Designing a nanobody against UPF0301 protein HK107_09735

The target was UPF0301 protein HK107_09735 from Parvularcula, with this sequence: MAQRTHPSIDLRSGLTGKMLVALPHLADTPFERSVCLICSHDEEHAFGVIVNKPMKGVSVAEMVQEMQIEATGEAVERPVQFGGPVDLQRGAVVHTLDYREEDTVIVTPEIGLTATKDALELICGKSTPPEKWLLIMGHAGWDGGQLEDEIKRNDWLSLDATASLVFGQTSKTWDQAMATLGVSDLGQFDGNESPMIRPN

The starting nanobody, numbered sequentially rather than by an antibody scheme, was: QVQLVESGGGLVQPGGRLRLSCAASGFTSPIDAMQWYRQSPGTERELVAAIILGGDRTDYGDSVKGRFTISRDNAKTTVYLEMNSLKPEDTATYYCSAFVDLELYWGRGTQVTVSS

A model of the two together, with the target as the first chain:
């Protein structure tokens, strides 16, 4: 089996299990300095979640209280993550695979996504939660060809997802992803003449 | 103060049409997305339509696709939901929401009732 590495991406094999790192062209969008985990990707659709943008003014405990779930432990003060602008009332848990259930989407060998009430109750202290987890509200969606076009015009860089990046400190995720890619100058990986746009 | 105010709800016969409006005021940061949700008693709130600003991207719930259209007044932060071919199943409280600076805001809702 042939694999392609950075900087080229084999768009026909899909991007499930990759992370997308926002480049400065996205500065005036909800995706500015975001890192997205791609949870599914085929010829017709890509679905992903931002992992590094805590929402303001709502904790996990406050979010699940409206669903009549009592939260204890770290969920009481843990912020909810903005996963993207689509369907902000729909939540999902991104988590390590020491937990899984029938509906769990296996994103990588280490990382799953589960959108069930049982998963919400678990992270809120009903039983032993997964070792690492995020509560994500909303998501990013791409119609067929859209994500591929965005990558080709240098809106995103990609890398393999790791638990350390997904569950790490959100304020450092973008910089750590860029460091993992070996980017010290954004032009280093840009094989075309697109202008570099400084994020504000 | 930040406000989202829905209007345009009411009673309509099956096959009829309504236009909902949501006026946003008091926001000091750009609005990233605006959405319509609906909820009937005993059910979960469901997405009806969303408009993601800065890219003209819209999205619709499967049950309303082709019948409802979301749009926005470019000069104001007002969002519209054009509802055509209304069915009794569309009866619900319709809520506007706005996503601004990583915070989600909700209106108080407007009732739509589709009944003969």
């Amino acid at each position: 089996m042939a694999q392609r590495t950075h900087p080229s991406i084999d768009l026909r094999s899909g991007l499930t299990g990759k992370m997308l790192v926002a480049l400065p062209h996205l500065a005036d969008t909800p995706f500015e300095r975001s890192v997205c985990l791609i949870c599914s990707h085929d010829e017709e659709h890509a679905f992903g979640v931002i992992v590094n943008k805590p929402m303001k003014g709502v904790s996990v405990a406050e979010m699940v209280q409206e669903m009549q779930i009592e939260a204890t432990g770290e969920a009481v003060e843990r912020p909810v993550q903005f996963g993207g602008p689509v369907d902000l009332q729909r939540g999902a848990v991104v988590h390590t695979l020491d937990y899984r259930e029938e509906d769990t989407v296996i994103v990588t060998p280490e990382i799953g996504l589960t959108a069930t009430k049982d998963a919400l109750e678990l992270i809120c202290g009903k039983s032993t939660p997964p070792e690492k987890w995020l509560l994500i509200m909303g998501h990013a969606g791409w119609d067929g060809g859209q994500l591929e076009d965005e990558i080709k015009r240098n809106d995103w860089l990609s890398l393999d997802a790791t638990a350390s990046l997904v569950f790490g400190q959100t304020s450092k995720t973008w910089d750590q992803a860029m460091a993992t890619l070996g980017v010290s100058d954004l032009g280093q990986f840009d094989g075309n003449e697109s202008p570099m746009i400084r994020p504000n | 103060q930040v406000q989202l105010v829905e209007s345009g709800g009411g009673l309509v016969q099956p096959g009829g049409r309504l236009r909902l409006s949501c006026a946003a005021s008091g926001f000091t940061s750009p609005i990233d997305a605006m959405q319509w949700y609906r909820q009937s008693p005993g059910t979960e709130r469901e997405l009806v339509a969303a408009i993601i600003l800065g890219g003209d991207r819209t999205d619709y719930g499967d049950s309303v696709k082709g019948r409802f259209t979301i749009s926005r007044d470019n000069a104001k932060t007002t969002v519209y939901l054009e509802m055509n071919s209304l069915k009794p199943e569309d009866t619900a409280t319709y809520y506007c929401s706005a996503f601004v600076d990583l915070e989600l805001y909700w209106g108080r809702g407007t009732q739509v009732t589709v009944s003969s």

Every structure and every effect on binding described here was computed, not measured.

The first step made two replacements in the nanobody, glutamine 35 to arginine in CDR1 and phenylalanine 99 to tyrosine in CDR3. Gln35 had grazed the target's Pro85 and Leu88, while Phe99 had rested against its Phe82 and Leu88. The result was a poorer predicted binder than the starting design, and it could not be placed reliably on the target. Added charge or polarity may have suited this hydrophobic patch badly, but neither replacement could be blamed individually.

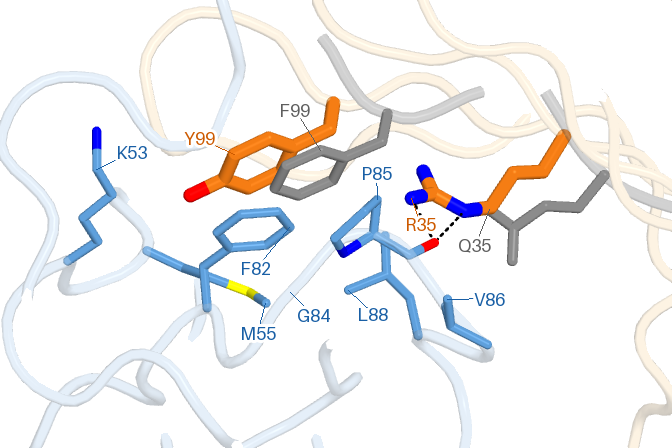
Glutamine 35 to arginine and phenylalanine 99 to tyrosine, with old side chains gray, new ones orange, and target residues, including Phe82, Pro85 and Leu88, blue. Only one of the repeated predictions is pictured each time, with dashes for its possible hydrogen bonds; a bond that most other predictions lack is treated as absent in the text.

Next, again from the starting design, came aspartate 101 to glutamine and leucine 104 to tyrosine, both in CDR3. Asp101 had formed a salt bridge with the target's Lys56, and Leu104 had touched the target's Leu88. The modelled interaction got weaker, and no dependable binding geometry emerged. Glutamine cannot form a salt bridge, which offered one explanation, although the bulkier tyrosine might also have contributed.

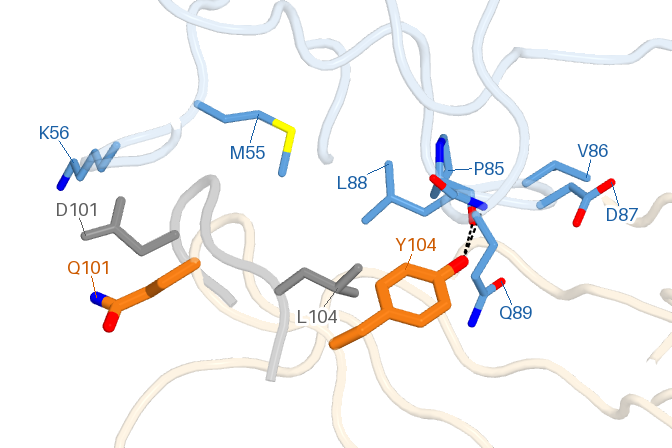
Aspartate 101 to glutamine and leucine 104 to tyrosine, with the target's Lys56 and Leu88.

The third step changed only glutamine 35 to lysine, at the edge of the target's Pro85 and Leu88. This was predicted to be deleterious. The arrangement of the complex became uncertain, plausibly because a positive charge had been put beside nonpolar side chains that could not compensate for it.

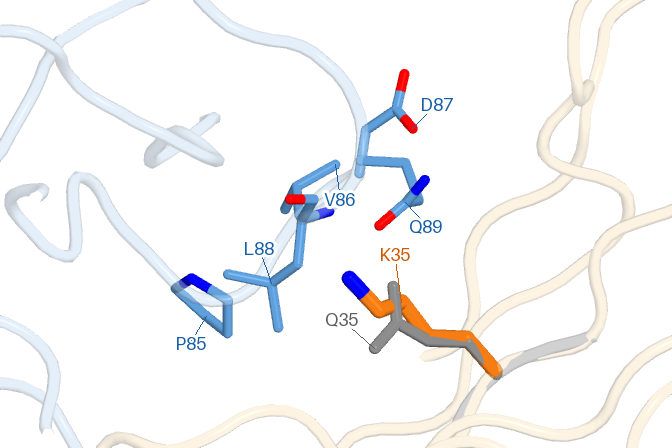
Glutamine 35 to lysine, overlaid on the earlier design's pose near the target's Pro85 and Leu88.

Back in CDR3, aspartate 101 to tryptophan was paired with leucine 102 to glutamate. Asp101 had supplied the salt bridge to Lys56 of the target. Leu102 had lain against the target's Lys53 and Phe82, its backbone hydrogen-bonded to that of Lys56. The variant was inferior by the score and had no convincing docked position. Apparently an acid at 102 could not make up for losing both the original charge and the leucine's nonpolar surface.

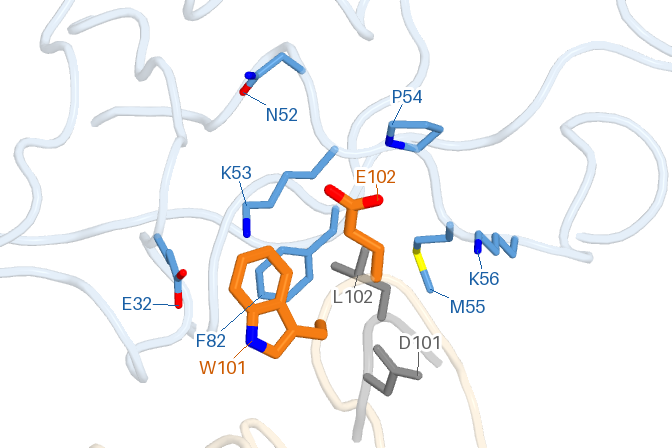
Aspartate 101 to tryptophan and leucine 102 to glutamate, with the target's Lys53, Lys56 and Phe82.

Then aspartate 101 to lysine, on its own, reversed the charge facing the target's Lys56. The modelled interface deteriorated, so the starting design remained the best design so far. The new contacts could not be trusted, but exchanging an attraction for a likely repulsion between two lysines was a natural explanation.

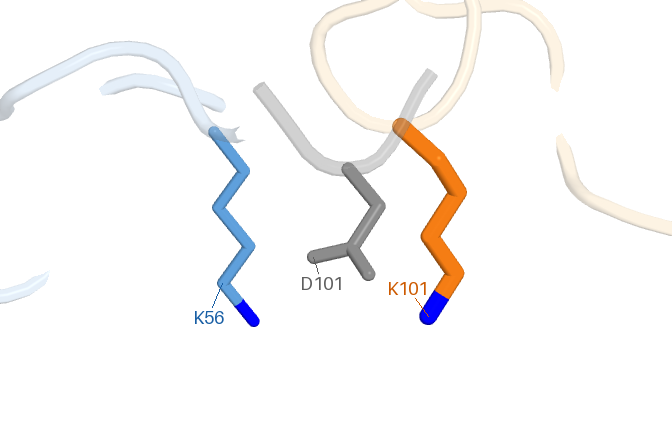
Aspartate 101 to lysine, beside the target's Lys56.

The sixth step moved to CDR2 with glycine 54 to phenylalanine, where the glycine had made no consistent contact. This gave a better predicted binder, which became the best design so far. The new ring settled against the target's Pro30. Elsewhere, the nanobody's Leu102 gained contact with the target's Lys56, and framework Tyr37 lost its hydrogen bond to the target backbone at Gln89. Aromatic rings pair well with proline, and that added surface probably accounted for the gain.

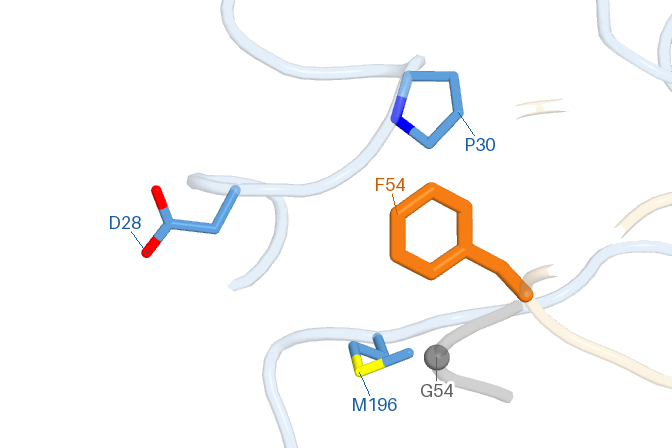
Glycine 54 to phenylalanine, with the target's Asp28, Pro30 and Met196.

On that design, isoleucine 52 to threonine was combined with phenylalanine 54 to glycine. These CDR2 residues had met the target at Pro85 and Val86, and at Pro30, respectively. Together the replacements weakened the modelled interaction and left the nanobody's placement in doubt. Both removed hydrophobic surface, though the threonine's share of the effect could not be separated out.

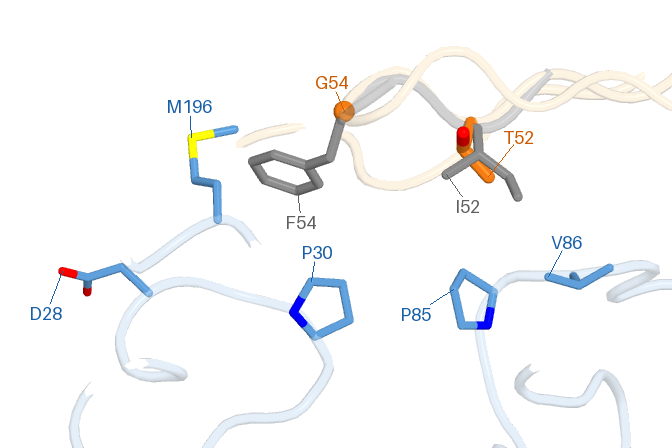
Isoleucine 52 to threonine and phenylalanine 54 to glycine, overlaid on the earlier pose with the target's Pro30, Pro85 and Val86.

A single replacement followed, phenylalanine 54 to serine, again at the residue lying on the target's Pro30. By the score it was inferior, and Phe54 stayed. Serine only brushed the proline, suggesting that a small polar side chain could not stand in for the broad face of the ring.

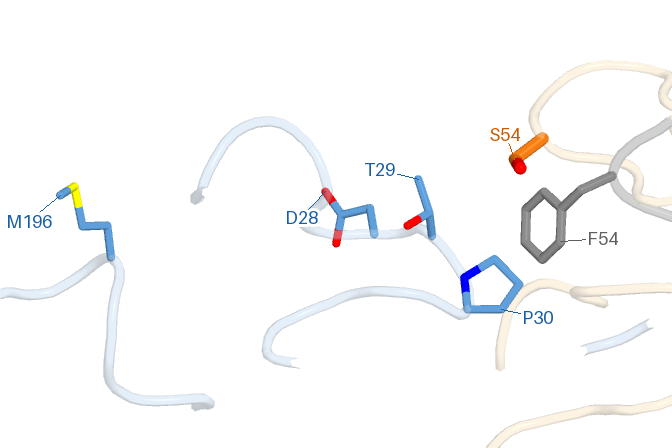
Phenylalanine 54 to serine, with the target's Asp28, Thr29 and Pro30.

The ninth step was leucine 102 to alanine. The leucine had been touching the target's Lys53, Lys56 and Phe82, as well as making its backbone hydrogen bond to Lys56. The outcome was a far poorer predicted binder, with no reliable fit to the target. Since alanine can make the same backbone bond, the loss pointed to the importance of the side chain's nonpolar bulk.

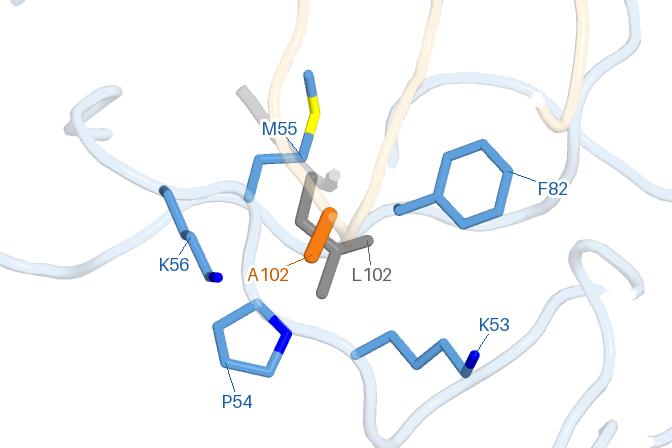
Leucine 102 to alanine, with the target's Lys53, Lys56 and Phe82.

Next were alanine 33 to isoleucine in CDR1 and glutamate 103 to arginine in CDR3. Ala33 had scarcely reached the target's Leu88, and Glu103 had leaned on the target's Lys56. The modelled interface improved, and both replacements were carried forward. Ile33 now pressed against Pro85 of the target, while Arg103 kept the contact with Lys56. The added hydrophobic contact was a plausible cause, but neither replacement was tested alone, and the contacts did not explain why arginine would be favored beside a lysine.

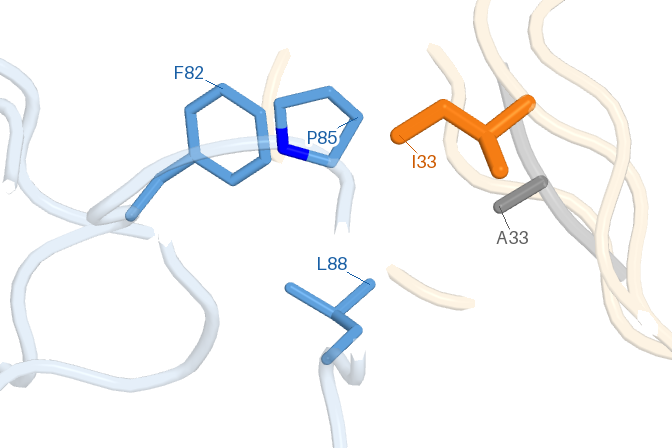
Alanine 33 to isoleucine, with the target's Phe82, Pro85 and Leu88.

From there, aspartate 32 to glycine altered a CDR1 residue that had sat against the target's Pro30. The prediction was that this would be deleterious, so Asp32 was retained. Glycine made no lasting contact with the target, and its flexibility may also have loosened the loop.

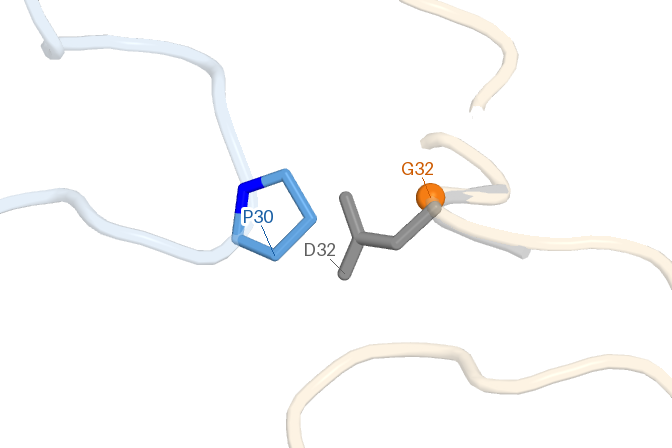
Aspartate 32 to glycine, beside the target's Pro30.

The twelfth step joined phenylalanine 99 to tyrosine with leucine 102 to arginine. On the target, Phe99 had contacted Met55, Phe82 and Leu88, and Leu102 had contacted Lys53, Lys56 and Phe82. The modelled interaction got much weaker. Tyr99 kept the same neighbors. Arg102 held the backbone bond to Lys56 and added a hydrogen bond to the target backbone at Pro54, but it left Lys53 and Phe82 and brought its positive charge close to Lys56. The nanobody's Asp101 also lost a backbone hydrogen bond with that lysine. Repulsion and lost packing at 102 seemed the likeliest causes, although a cost from Tyr99 could not be excluded.

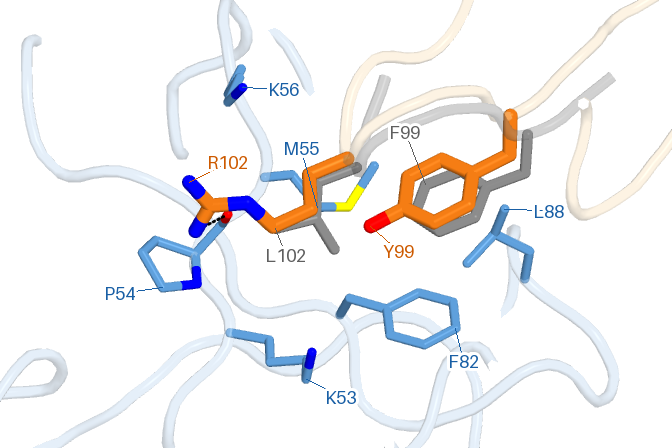
Phenylalanine 99 to tyrosine and leucine 102 to arginine, with the target's Pro54, Lys56, Phe82 and Leu88.

Isoleucine 52 to threonine and phenylalanine 54 to glycine then came up again, now in the design carrying Ile33 and Arg103. Here Ile52 had rested on the target's Pro85, while Phe54 had only skimmed its Asp28. The pair again produced a poorer predicted binder. Neither new residue held a contact, and the backbone hydrogen bond between Asp101 and the target's Lys56 disappeared. The smaller side chains apparently left this part of CDR2 short of the target.

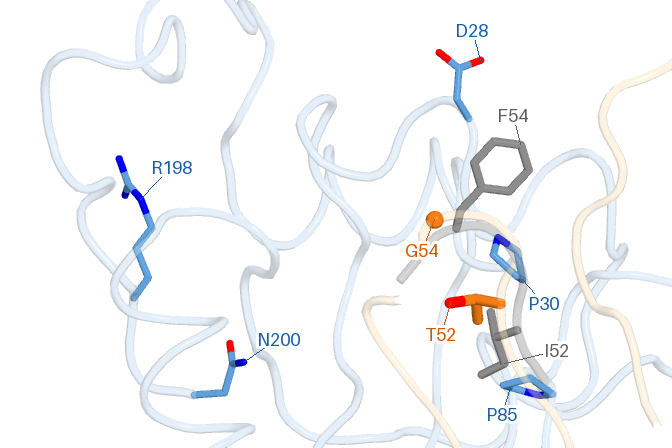
Isoleucine 52 to threonine and phenylalanine 54 to glycine, with the target's Asp28, Pro30 and Pro85.

The following step combined phenylalanine 54 to valine with leucine 102 to histidine. Phe54 had been in glancing contact with the target's Asp28, and Leu102 had lain among its Lys53, Lys56 and Phe82. The modelled interface deteriorated sharply. Val54 touched the target's Asp28 and Thr29, and the target's Pro30 was now met by the nanobody's Ile52 instead of Asp32. His102 kept its contacts with Lys56 but lost Lys53 and Phe82, and Asp101 again lost its backbone bond. The more polar histidine probably suited Phe82 poorly, though the valine may have shared responsibility.

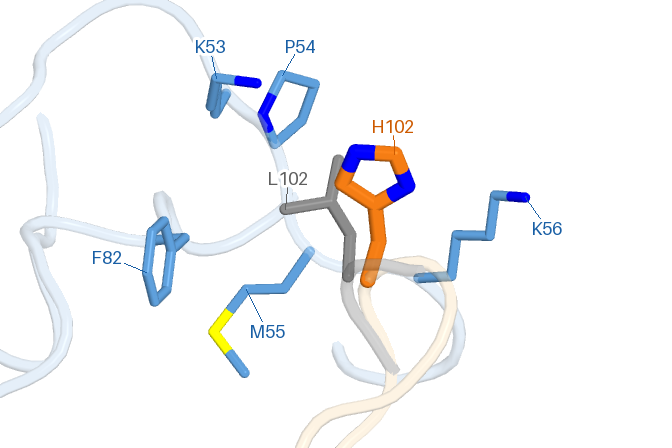
Leucine 102 to histidine, with the target's Lys53, Lys56 and Phe82.

The fifteenth step was leucine 102 to tyrosine alone, at the same site among the target's Lys53, Lys56 and Phe82. It was predicted to be beneficial, and this became the best design so far. Tyr102 preserved the packing against Lys53 and Phe82 and the backbone bond to Lys56. It also reached the target's Pro30, touching it and hydrogen-bonding to its backbone. The nanobody's Phe54 gained contacts with the target's Phe31 and Pro85, although Asp101 lost its backbone bond here too. Tyrosine seemed to offer what the other replacements at 102 had lacked, a large, mostly nonpolar ring to do leucine's job, with a hydroxyl to reach a second target loop.

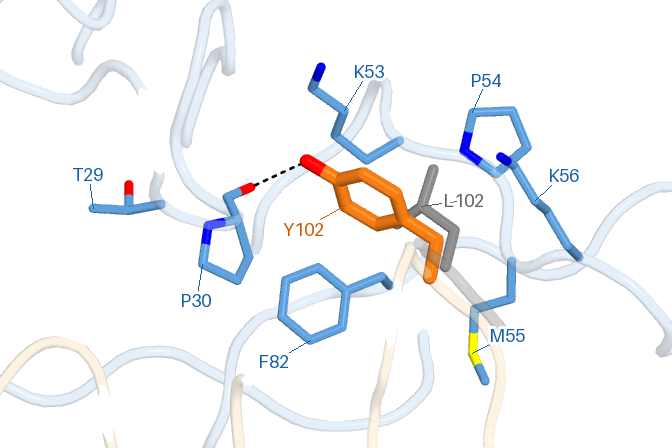
Leucine 102 to tyrosine, with the target's Pro30, Lys53, Lys56 and Phe82.

With Tyr102 in place, phenylalanine 99 to aspartate changed the residue lying against the target's Phe82 and Leu88. This variant was far inferior by the score, and no trustworthy complex was found. Removing the ring and setting a charge against two hydrophobic side chains probably carried a double cost.

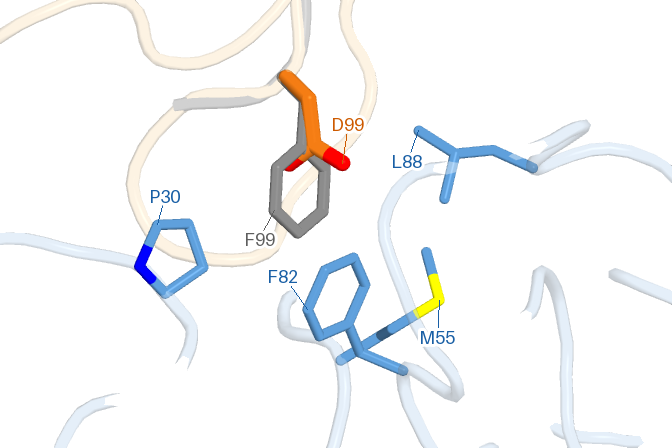
Phenylalanine 99 to aspartate, overlaid on the earlier pose with the target's Met55, Phe82 and Leu88.

Then came glutamine 35 to isoleucine, where the glutamine had made marginal contact with the target's Leu88. The replacement was predicted to be about neutral and was not kept. Isoleucine touched Leu88 just as lightly, while framework Tyr37 lost a hydrogen bond, and Trp106 a contact, with the target's Gln89. Position 35 seemed to tolerate a nonpolar side chain without gaining from it.

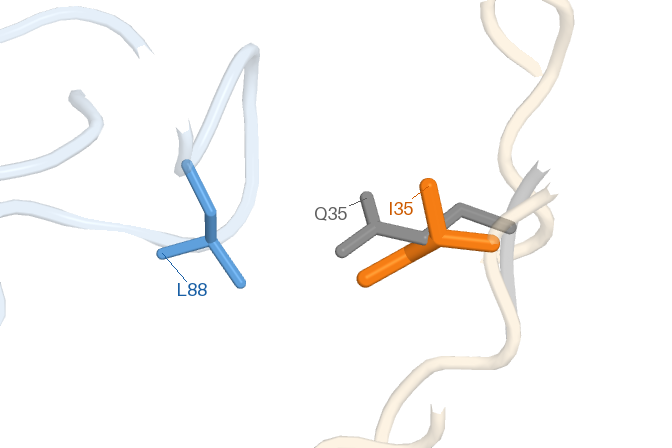
Glutamine 35 to isoleucine, beside the target's Leu88.

The eighteenth step, isoleucine 33 to valine, shortened a side chain that had rested on the target's Pro85. The modelled interaction was essentially unchanged, and Ile33 stayed. Valine contacted both Pro85 and Leu88 of the target, so either branched hydrophobic residue appeared to serve.

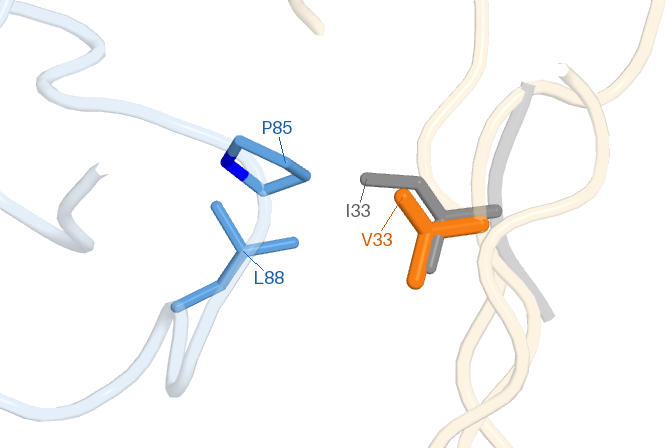
Isoleucine 33 to valine, with the target's Pro85 and Leu88.

The best design overall was the one from the fifteenth step: QVQLVESGGGLVQPGGRLRLSCAASGFTSPIDIMQWYRQSPGTERELVAAIILFGDRTDYGDSVKGRFTISRDNAKTTVYLEMNSLKPEDTATYYCSAFVDYRLYWGRGTQVTVSS

It carried alanine 33 to isoleucine, glycine 54 to phenylalanine, leucine 102 to tyrosine and glutamate 103 to arginine. It was a far better predicted binder than the starting nanobody, and its interface was modelled with confidence.

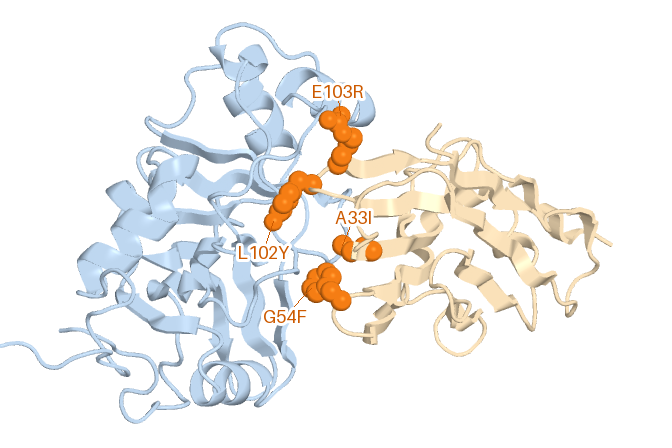
The whole final complex, with the target pale blue, the nanobody pale orange, and side chains that differ from the start as orange spheres.

Taken together, the predictions favored a binder that covered the target's prolines and hydrophobic side chains, supported by well-placed polar groups. In CDR3, that meant phenylalanine at 99 against the target's Phe82 and Leu88, aspartate at 101 opposite its Lys56, and tyrosine, ahead of leucine, at 102, spanning its Pro30, Lys53 and Phe82. In CDR1 and CDR2, it meant Asp32 and an aromatic ring at 54 on the target's Pro30 and, on less direct evidence, branched hydrophobic residues at 33 and 52 on its Pro85. Framework Tyr37 and Trp106 met the target around Gln89 but were never varied.

The predictions disfavored positive charge at nanobody position 35, loss of the acid at 101, an acid at 99, and very small residues at 32 or 54. Above all, they favored keeping large, mostly nonpolar side chains at both 99 and 102, since each of the largest predicted losses involved giving up one of them beside the target's Phe82.